The target is a LysM peptidoglycan-binding domain-containing protein from Actinomycetes, possibly a single domain of it: MATPRASDDEGVVVMPGDTLWSIAASRSGPFASDLDIALEWPKWYAANKTTIGEDPAVLHPGQVLKPPPRT

The starting binder is a 123-residue nanobody: DVQLVESGGGLVQPGGSLRLSCAASGFTFSSYFMGWFRQAPGKEREFIGAISDSGKYTFYAISEKGRFTISRDNSKNTLYLQMNSLRPEDTAVYYCAKFGDADDDNDDPETYWGQGTLVTVSS

Folding the sequences together gives this model.
């Protein structure tokens, strides 16, 4: 039975200046296009709505965000 | 089945305005972020902006610079894009998009696209 690697369980700690766009970009790999990122960042919000709250633009350093499920 | 049907495209002169609509069905519209994208001939699909499930929060690509306004009417299951000060480089097929939901209530992470509506800005 294969155990998921830490990447499946890794949270991303919000750093000063981070946005959902920049976090999605950092987790999308070096060849991600702006379109890829545009489709990904709202999924980060949806996966972390209880932590982030109602305003997707308001992130606080120290918050831990989980990556959205892949499809 | 999720269906998104854009309308309101057409020919408009530079400097003009146009309002696009997107009629949504097959899902709980008020529970999802929605967005507008466009694709000019020979180019990749480009993000214009998004709007939160409630409609309270909107997000725009830096390149649109305040010319476009996204709104939604959750009672009519309709998404809107108001475009002002149109330029020939805005000529594109405009797409409505339903973003995926990473919350496990529905567990539908896929983005769904409409068929698109053509906007041509030309004198």
């Amino acid at each position: 039975m294969a155990t998921p690697r830490a990447s499946d369980d890794e949270g991303v700690v919000v750093m000063p200046g981070d946005t959902l766009w920049s976090i999605a970009a950092s987790r999308s790999g070096p060849f991600a296009s702006d379109l890829d990122i545009a489709l990904e960042w709202p999924k980060w919000y949806a996966a972390n709505k209880t932590t982030i709250g109602e305003d997707p633009a308001v992130l606080h350093p120290g918050q831990v965000l989980k990556p959205p499920p892949r499809t | 089945d999720v269906q998104l049907v854009e309308s309101g495209g057409g020919l408009v002169q530079p400097g003009g305005s146009l309002r696009l609509s997107c009629a949504a069905s097959g899902f709980t519209f008020s529970s999802y972020f929605m967005g507008w994208f466009r694709q000019a001939p020979g180019k990749e699909r480009e993000f214009i902006g998004a709007i939160s499930d409630s409609g309270k929060y909107t997000f725009y690509a830096i390149s649109e610079k305040g010319r476009f306004t996204i709104s939604r009417d959750n009672s009519k299951n309709t998404l809107y894009l108001q475009m002002n000060s149109l330029r020939p480089e805005d000529t594109a097929v405009y797409y409505c998009a339903k973003f995926g939901d990473a919350d496990d209530d529905n567990d539908d992470p896929e983005t769904y696209w409409g068929q698109g509506t053509l906007v041509t800005v030309s004198s």

The site centers on a helical stretch of the target that presents L35, A38, L39, W41, P42 and Y45, with the charged K43, K49, E54 and D55 nearby. The nanobody covers it with framework residues F37, F47 and W113 and with all three CDR loops. Numbering is sequential along each chain and follows no antibody scheme.

Every structure here is computed, and every effect rests on a model's assessment of the interface rather than on a measurement. Each round mutates the best design so far, called the baseline.

## Round 1: D53S

D53, in the binder's CDR2, only grazes target K49. Binding after D53S is predicted to be weaker. The model cannot place the variant reliably, so its contacts are unknown. One possibility is that the aspartate's negative charge attracts the lysine even without close contact.

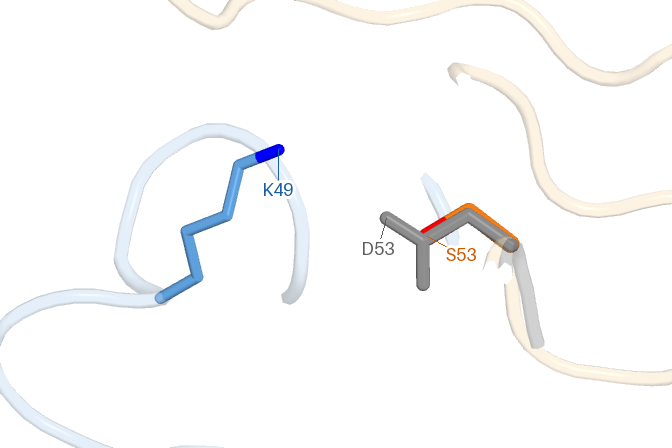
D53S beside target K49, with the old side chain gray, the new one orange and the target's residues blue. Dashes in these pictures mark polar contacts in a single prediction; a bond that most other predictions lack is treated as absent in the text.

## Round 2: F99V

F99 in CDR3 rests on target L39 and P42. In the F99V variant, predicted recognition of the target is poorer than in the baseline. No dependable pose emerges. Valine is still hydrophobic, but is probably too short to cover the same surface as the ring.

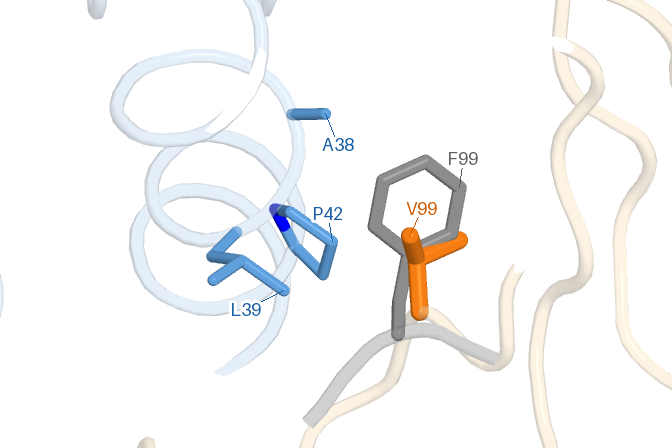
F99V with target A38, L39 and P42, the old binder laid onto the new pose.

## Round 3: D101M, P109Y and T111G

In CDR3, D101 brushes target A46, P109 brushes target K43, and T111 sits against target L39. Modelled engagement of the target by the D101M, P109Y, T111G variant wanes, and its placement is uncertain. Glycine removes a packing side chain and methionine removes a charge, but no single mutation can be blamed.

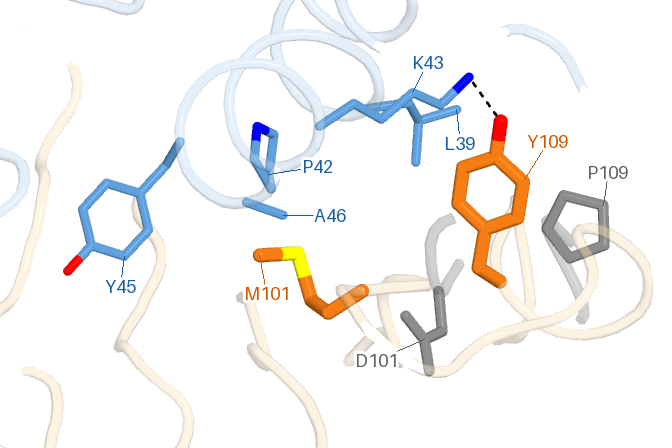
P109Y and D101M with target L39, P42, K43, Y45 and A46, the old binder laid onto the new pose.

## Round 4: F59W, D101N and E110T

F59 in CDR2 lies against target W41, P56 and A57. Binder D101 skims target A46, while E110 has no steady partner. The thing to know about F59W, D101N and E110T is that together they weaken the predicted interaction. The pose is unresolved, so crowding by the larger tryptophan is only a guess.

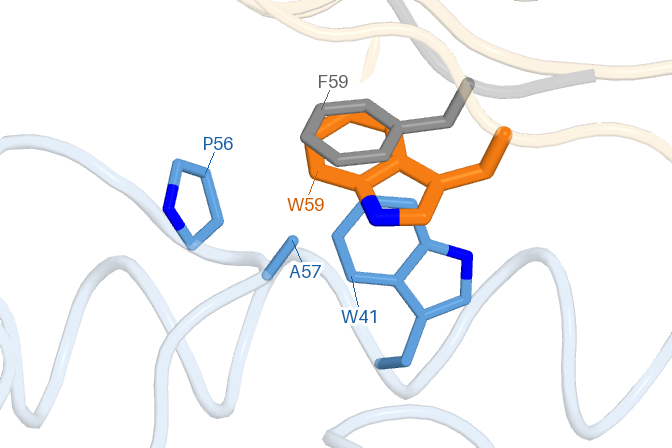
F59W with target W41, P56 and A57.

## Round 5: F33Y, A50P and F59N

All three binder positions meet target W41, A50 only lightly. F33 in CDR1 also reaches target Y45 and P56, and F59 reaches target P56 and A57. The combination of F33Y, A50P and F59N is likely detrimental to predicted binding. The model settles on no clear arrangement. Added polarity may suit this hydrophobic patch poorly, and proline may distort the binder's strand.

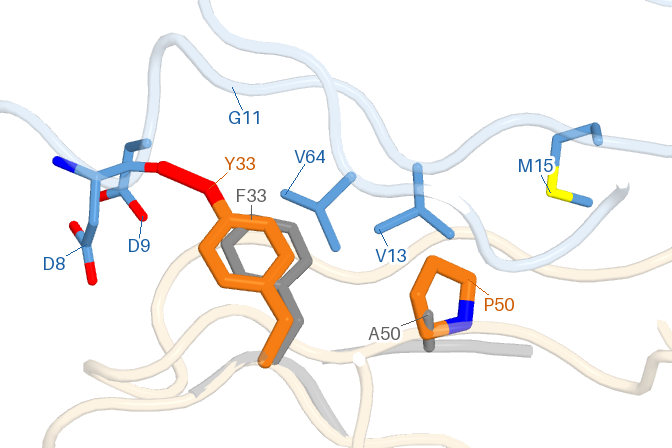
F33Y and A50P with target D8, D9, G11, V13, M15 and V64, the old binder laid onto the new pose.

## Round 6: D53I

D53I puts a branched hydrocarbon in place of the aspartate that grazes target K49. Binding after this mutation is computed to be weaker, with no reliable pose. Serine and isoleucine differ in size and polarity, so the loss of charge they share is a plausible cause.

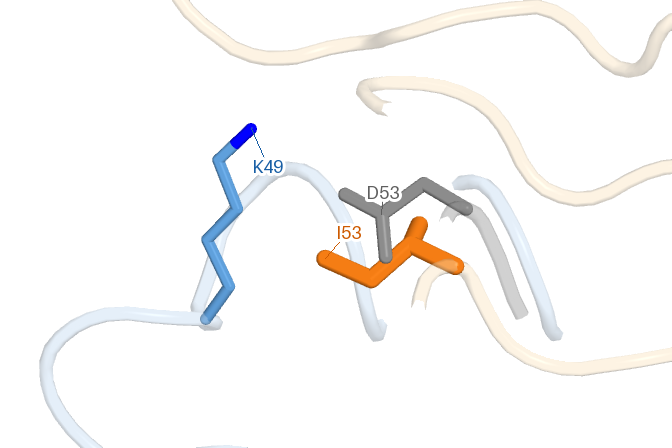
D53I beside target K49.

## Round 7: F99S

F99S replaces the ring lying on target L39 and P42 with a small polar group. In this variant, modelled recognition is poorer than in the baseline. Its contacts cannot be assigned, but together with F99V it suggests that the position needs a large hydrophobic surface.

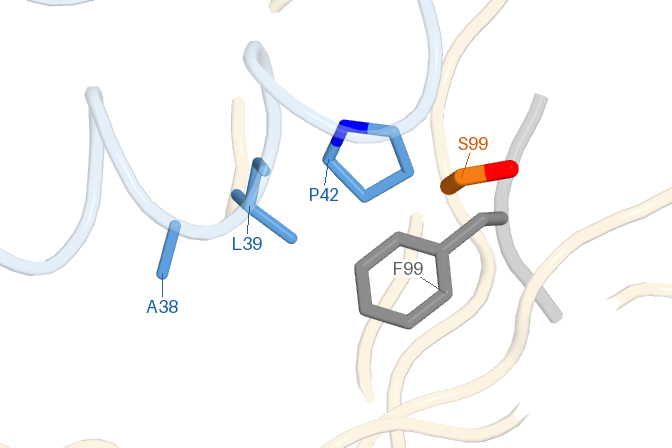
F99S with target A38, L39 and P42.

## Round 8: Y57R, D103G and E110A

Y57 in CDR2 lies along target E54, D55 and P56. In CDR3, D103 just reaches target A46, and E110 makes no lasting contact. Predicted engagement by the Y57R, D103G, E110A variant declines, and no trustworthy pose results. Arginine might complement the acidic loop, but any such gain may be outweighed by losing the ring or altering CDR3.

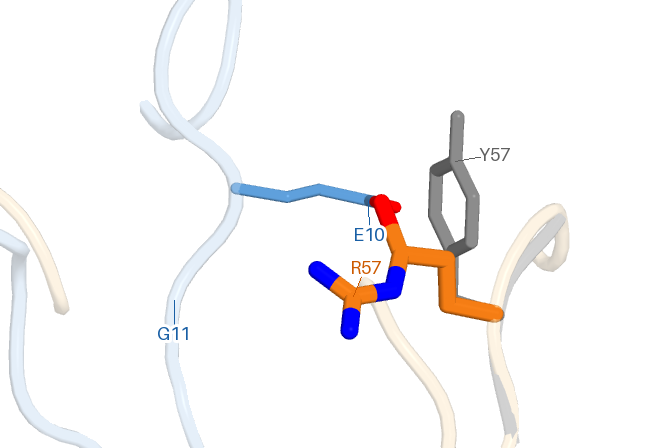
Y57R with target E10 and G11, the old binder laid onto the new pose.

## Round 9: G100A

G100 in CDR3 makes glancing contact with target K43. The thing to know about G100A is that it leaves the predicted interaction about the same. The new methyl group settles against that lysine, apparently adding too little to matter, and the baseline keeps glycine.

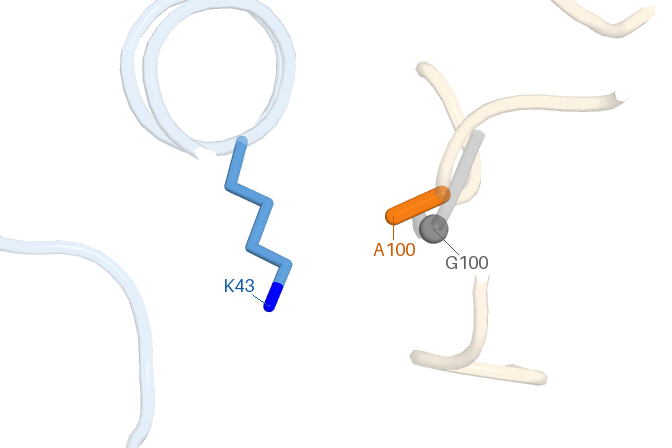
G100A beside target K43.

## Round 10: K56R, P109V and E110L

K56 in CDR2 forms a salt bridge with target E54. Binder P109 skims target K43, and E110 has no stable contact. The set of K56R, P109V and E110L is expected to be detrimental to binding. Arginine preserves the positive charge, but without a credible pose the contacts cannot explain the loss.

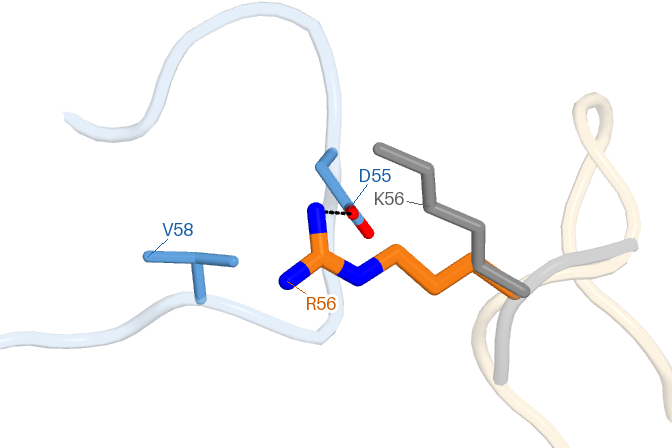
K56R with target D55 and V58, the old binder laid onto the new pose.

## Round 11: G100D

G100D introduces an acid where glycine brushes target K43. Predicted binding after G100D is weaker, and the pose is uncertain. Since alanine is tolerated, aspartate's greater bulk or the cost of burying its charge may be responsible. A nearby lysine does not guarantee a useful salt bridge.

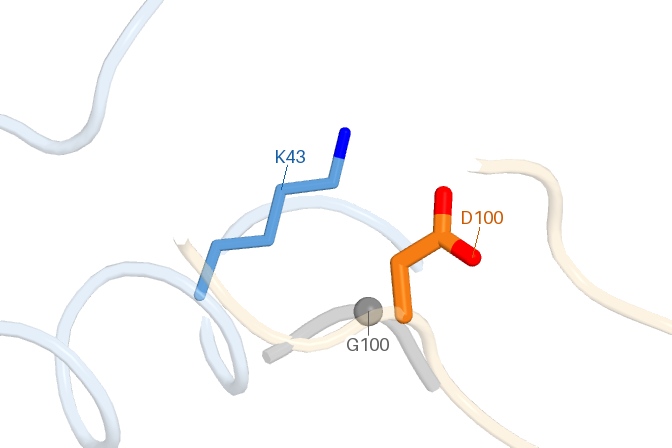
G100D beside target K43.

## Round 12: F33L, K56R and A102V

Binder F33 contacts target W41, Y45 and P56, K56 pairs with target E54, and A102 meets target K43, P68 and P69. In the F33L, K56R, A102V variant, predicted recognition is greatly improved, and it becomes the baseline.

L33 now rests on target W41 and P42, V102 lies on target A46, A47 and P69, and R56 only grazes target E54. In the framework, E44 gains a hydrogen bond to target S33 and contact with target L35, while F47 reaches target W41. Binder Y57 and F59 lose target P56, and F99 loses target L39. These scattered changes suggest that the nanobody seats itself differently, though no one mutation can take the credit.

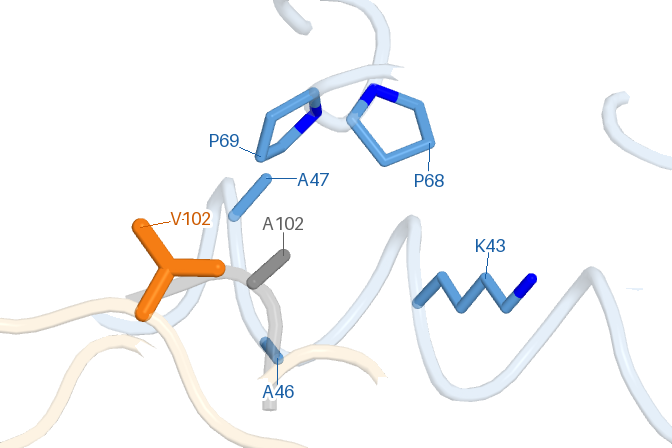
A102V with target K43, A46, A47, P68 and P69.

## Round 13: Y57T

Binder Y57 now lies against target E54 and D55. Computed engagement by the Y57T variant falls. Threonine retains only the D55 contact, and although binder R56 gains a salt bridge to target E54, this apparently does not make up for the ring's broad surface.

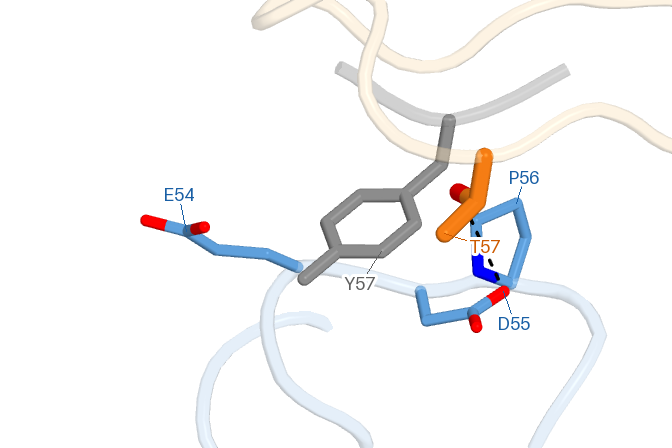
Y57T with target E54, D55 and P56.

## Round 14: A50W, F59I and F99R

Binder A50 and F59 both press on target W41, and F99 covers target P42. The thing to know about A50W, F59I and F99R is that together they sharply weaken the predicted interaction. No convincing pose remains. Tryptophan may overfill the alanine's space, and arginine brings charge to a nonpolar patch, but their effects are not separated.

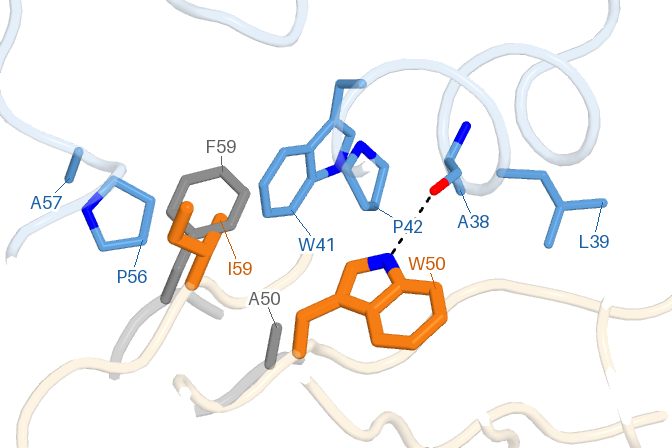
A50W and F59I with target A38, L39, W41, P42, P56 and A57.

## Round 15: P109Y

In this baseline, P109 in CDR3 touches target T71. P109Y is predicted to be beneficial for binding, and it is carried forward.

The tyrosine spreads across target K43, A46, A47, P68 and P69, and this wider coverage probably explains the gain. Binder S54 adds a hydrogen bond to target E54, and D101 a salt bridge to target K49. In exchange, binder D53 approaches the like-charged target E54, L33 loses target P42, and V102 loses target P69. The same mutation appears in round 3, where its companions or the earlier baseline may mask its value.

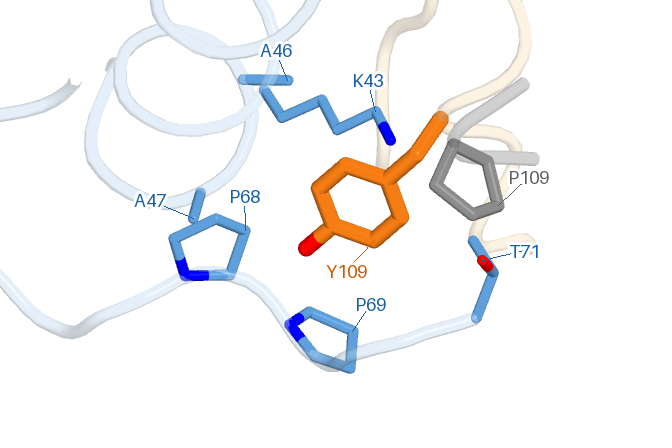
P109Y with target K43, A46, A47, P68, P69 and T71.

## Round 16: Y57W

Y57W enlarges the ring that lies on target E54 and D55. Binding after Y57W is modelled as weaker. Tryptophan keeps both contacts and binder L33 regains target P42, but binder D53 and S54 no longer engage target E54. The bulkier ring may displace CDR2, with the lost hydrogen bond outweighing the relief from repulsion.

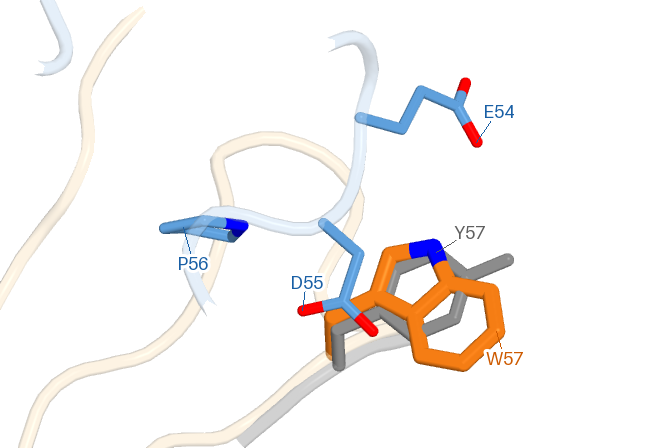
Y57W with target E54, D55 and P56.

## Round 17: L33I, Y57F and F99H

Binder L33 touches target W41, Y57 touches target E54 and D55, and F99 touches target P42. In the L33I, Y57F, F99H variant, predicted recognition is far poorer than in the baseline.

All three positions keep their partners, while I33 adds target Y45 and Y109 adds target T71. However, binder S54 loses its hydrogen bond and D101 its salt bridge, even as D53 escapes the repulsion from target E54. Isoleucine's different branching or histidine's polarity may disturb the fit.

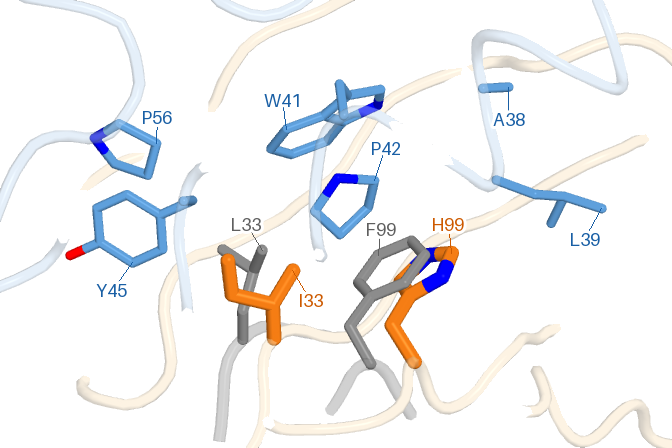
L33I and F99H with target A38, L39, W41, P42, Y45 and P56.

## Round 18: Y57F

Y57F alone removes the hydroxyl from the ring against target E54 and D55. It is likely about neutral for predicted binding, and the baseline keeps tyrosine. Phenylalanine makes the same contacts, so the hydroxyl seems dispensable. That points to L33I, F99H or both as the source of the loss in round 17.

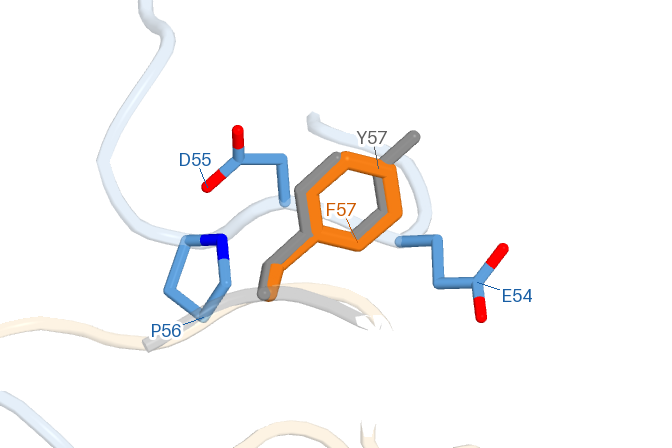
Y57F with target E54, D55 and P56.

## The resulting design and its interface

The best design carries F33L, K56R, A102V and P109Y and is predicted to bind far better than the start: DVQLVESGGGLVQPGGSLRLSCAASGFTFSSYLMGWFRQAPGKEREFIGAISDSGRYTFYAISEKGRFTISRDNSKNTLYLQMNSLRPEDTAVYYCAKFGDVDDDNDDYETYWGQGTLVTVSS

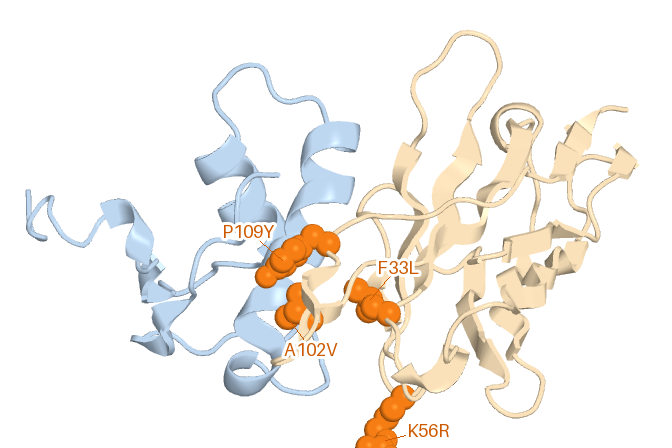
The whole complex, with the target pale blue, the binder pale orange and the side chains that differ from the start as orange spheres.

The final interface is modelled with moderate confidence. The predictions favor a hydrophobic center, with binder L33, F47, A50 and F59 around target W41, and F99 on target P42. Binder F37, T111 and W113 cover target L39, while F37, E44 and R45 meet target L35. The support for L33, R56 and V102 applies only to the three as a set.

Single mutations give the clearest preferences: phenylalanine at binder position 99, tyrosine at 109, and one six-membered aromatic ring at 57. Position 100 tolerates glycine or alanine. At the polar edge, the favored design pairs binder D53 and D101 with target K49, and binder S54 with target E54.

The predictions argue against shrinking binder F99, removing the charge of D53, placing an acid at 100, or putting threonine or tryptophan at 57. Changes to A50 and F59 also fare poorly, though they are tried only in combinations. Overall, the models favor snug nonpolar packing along the target's helical face, with complementary charges at its rim.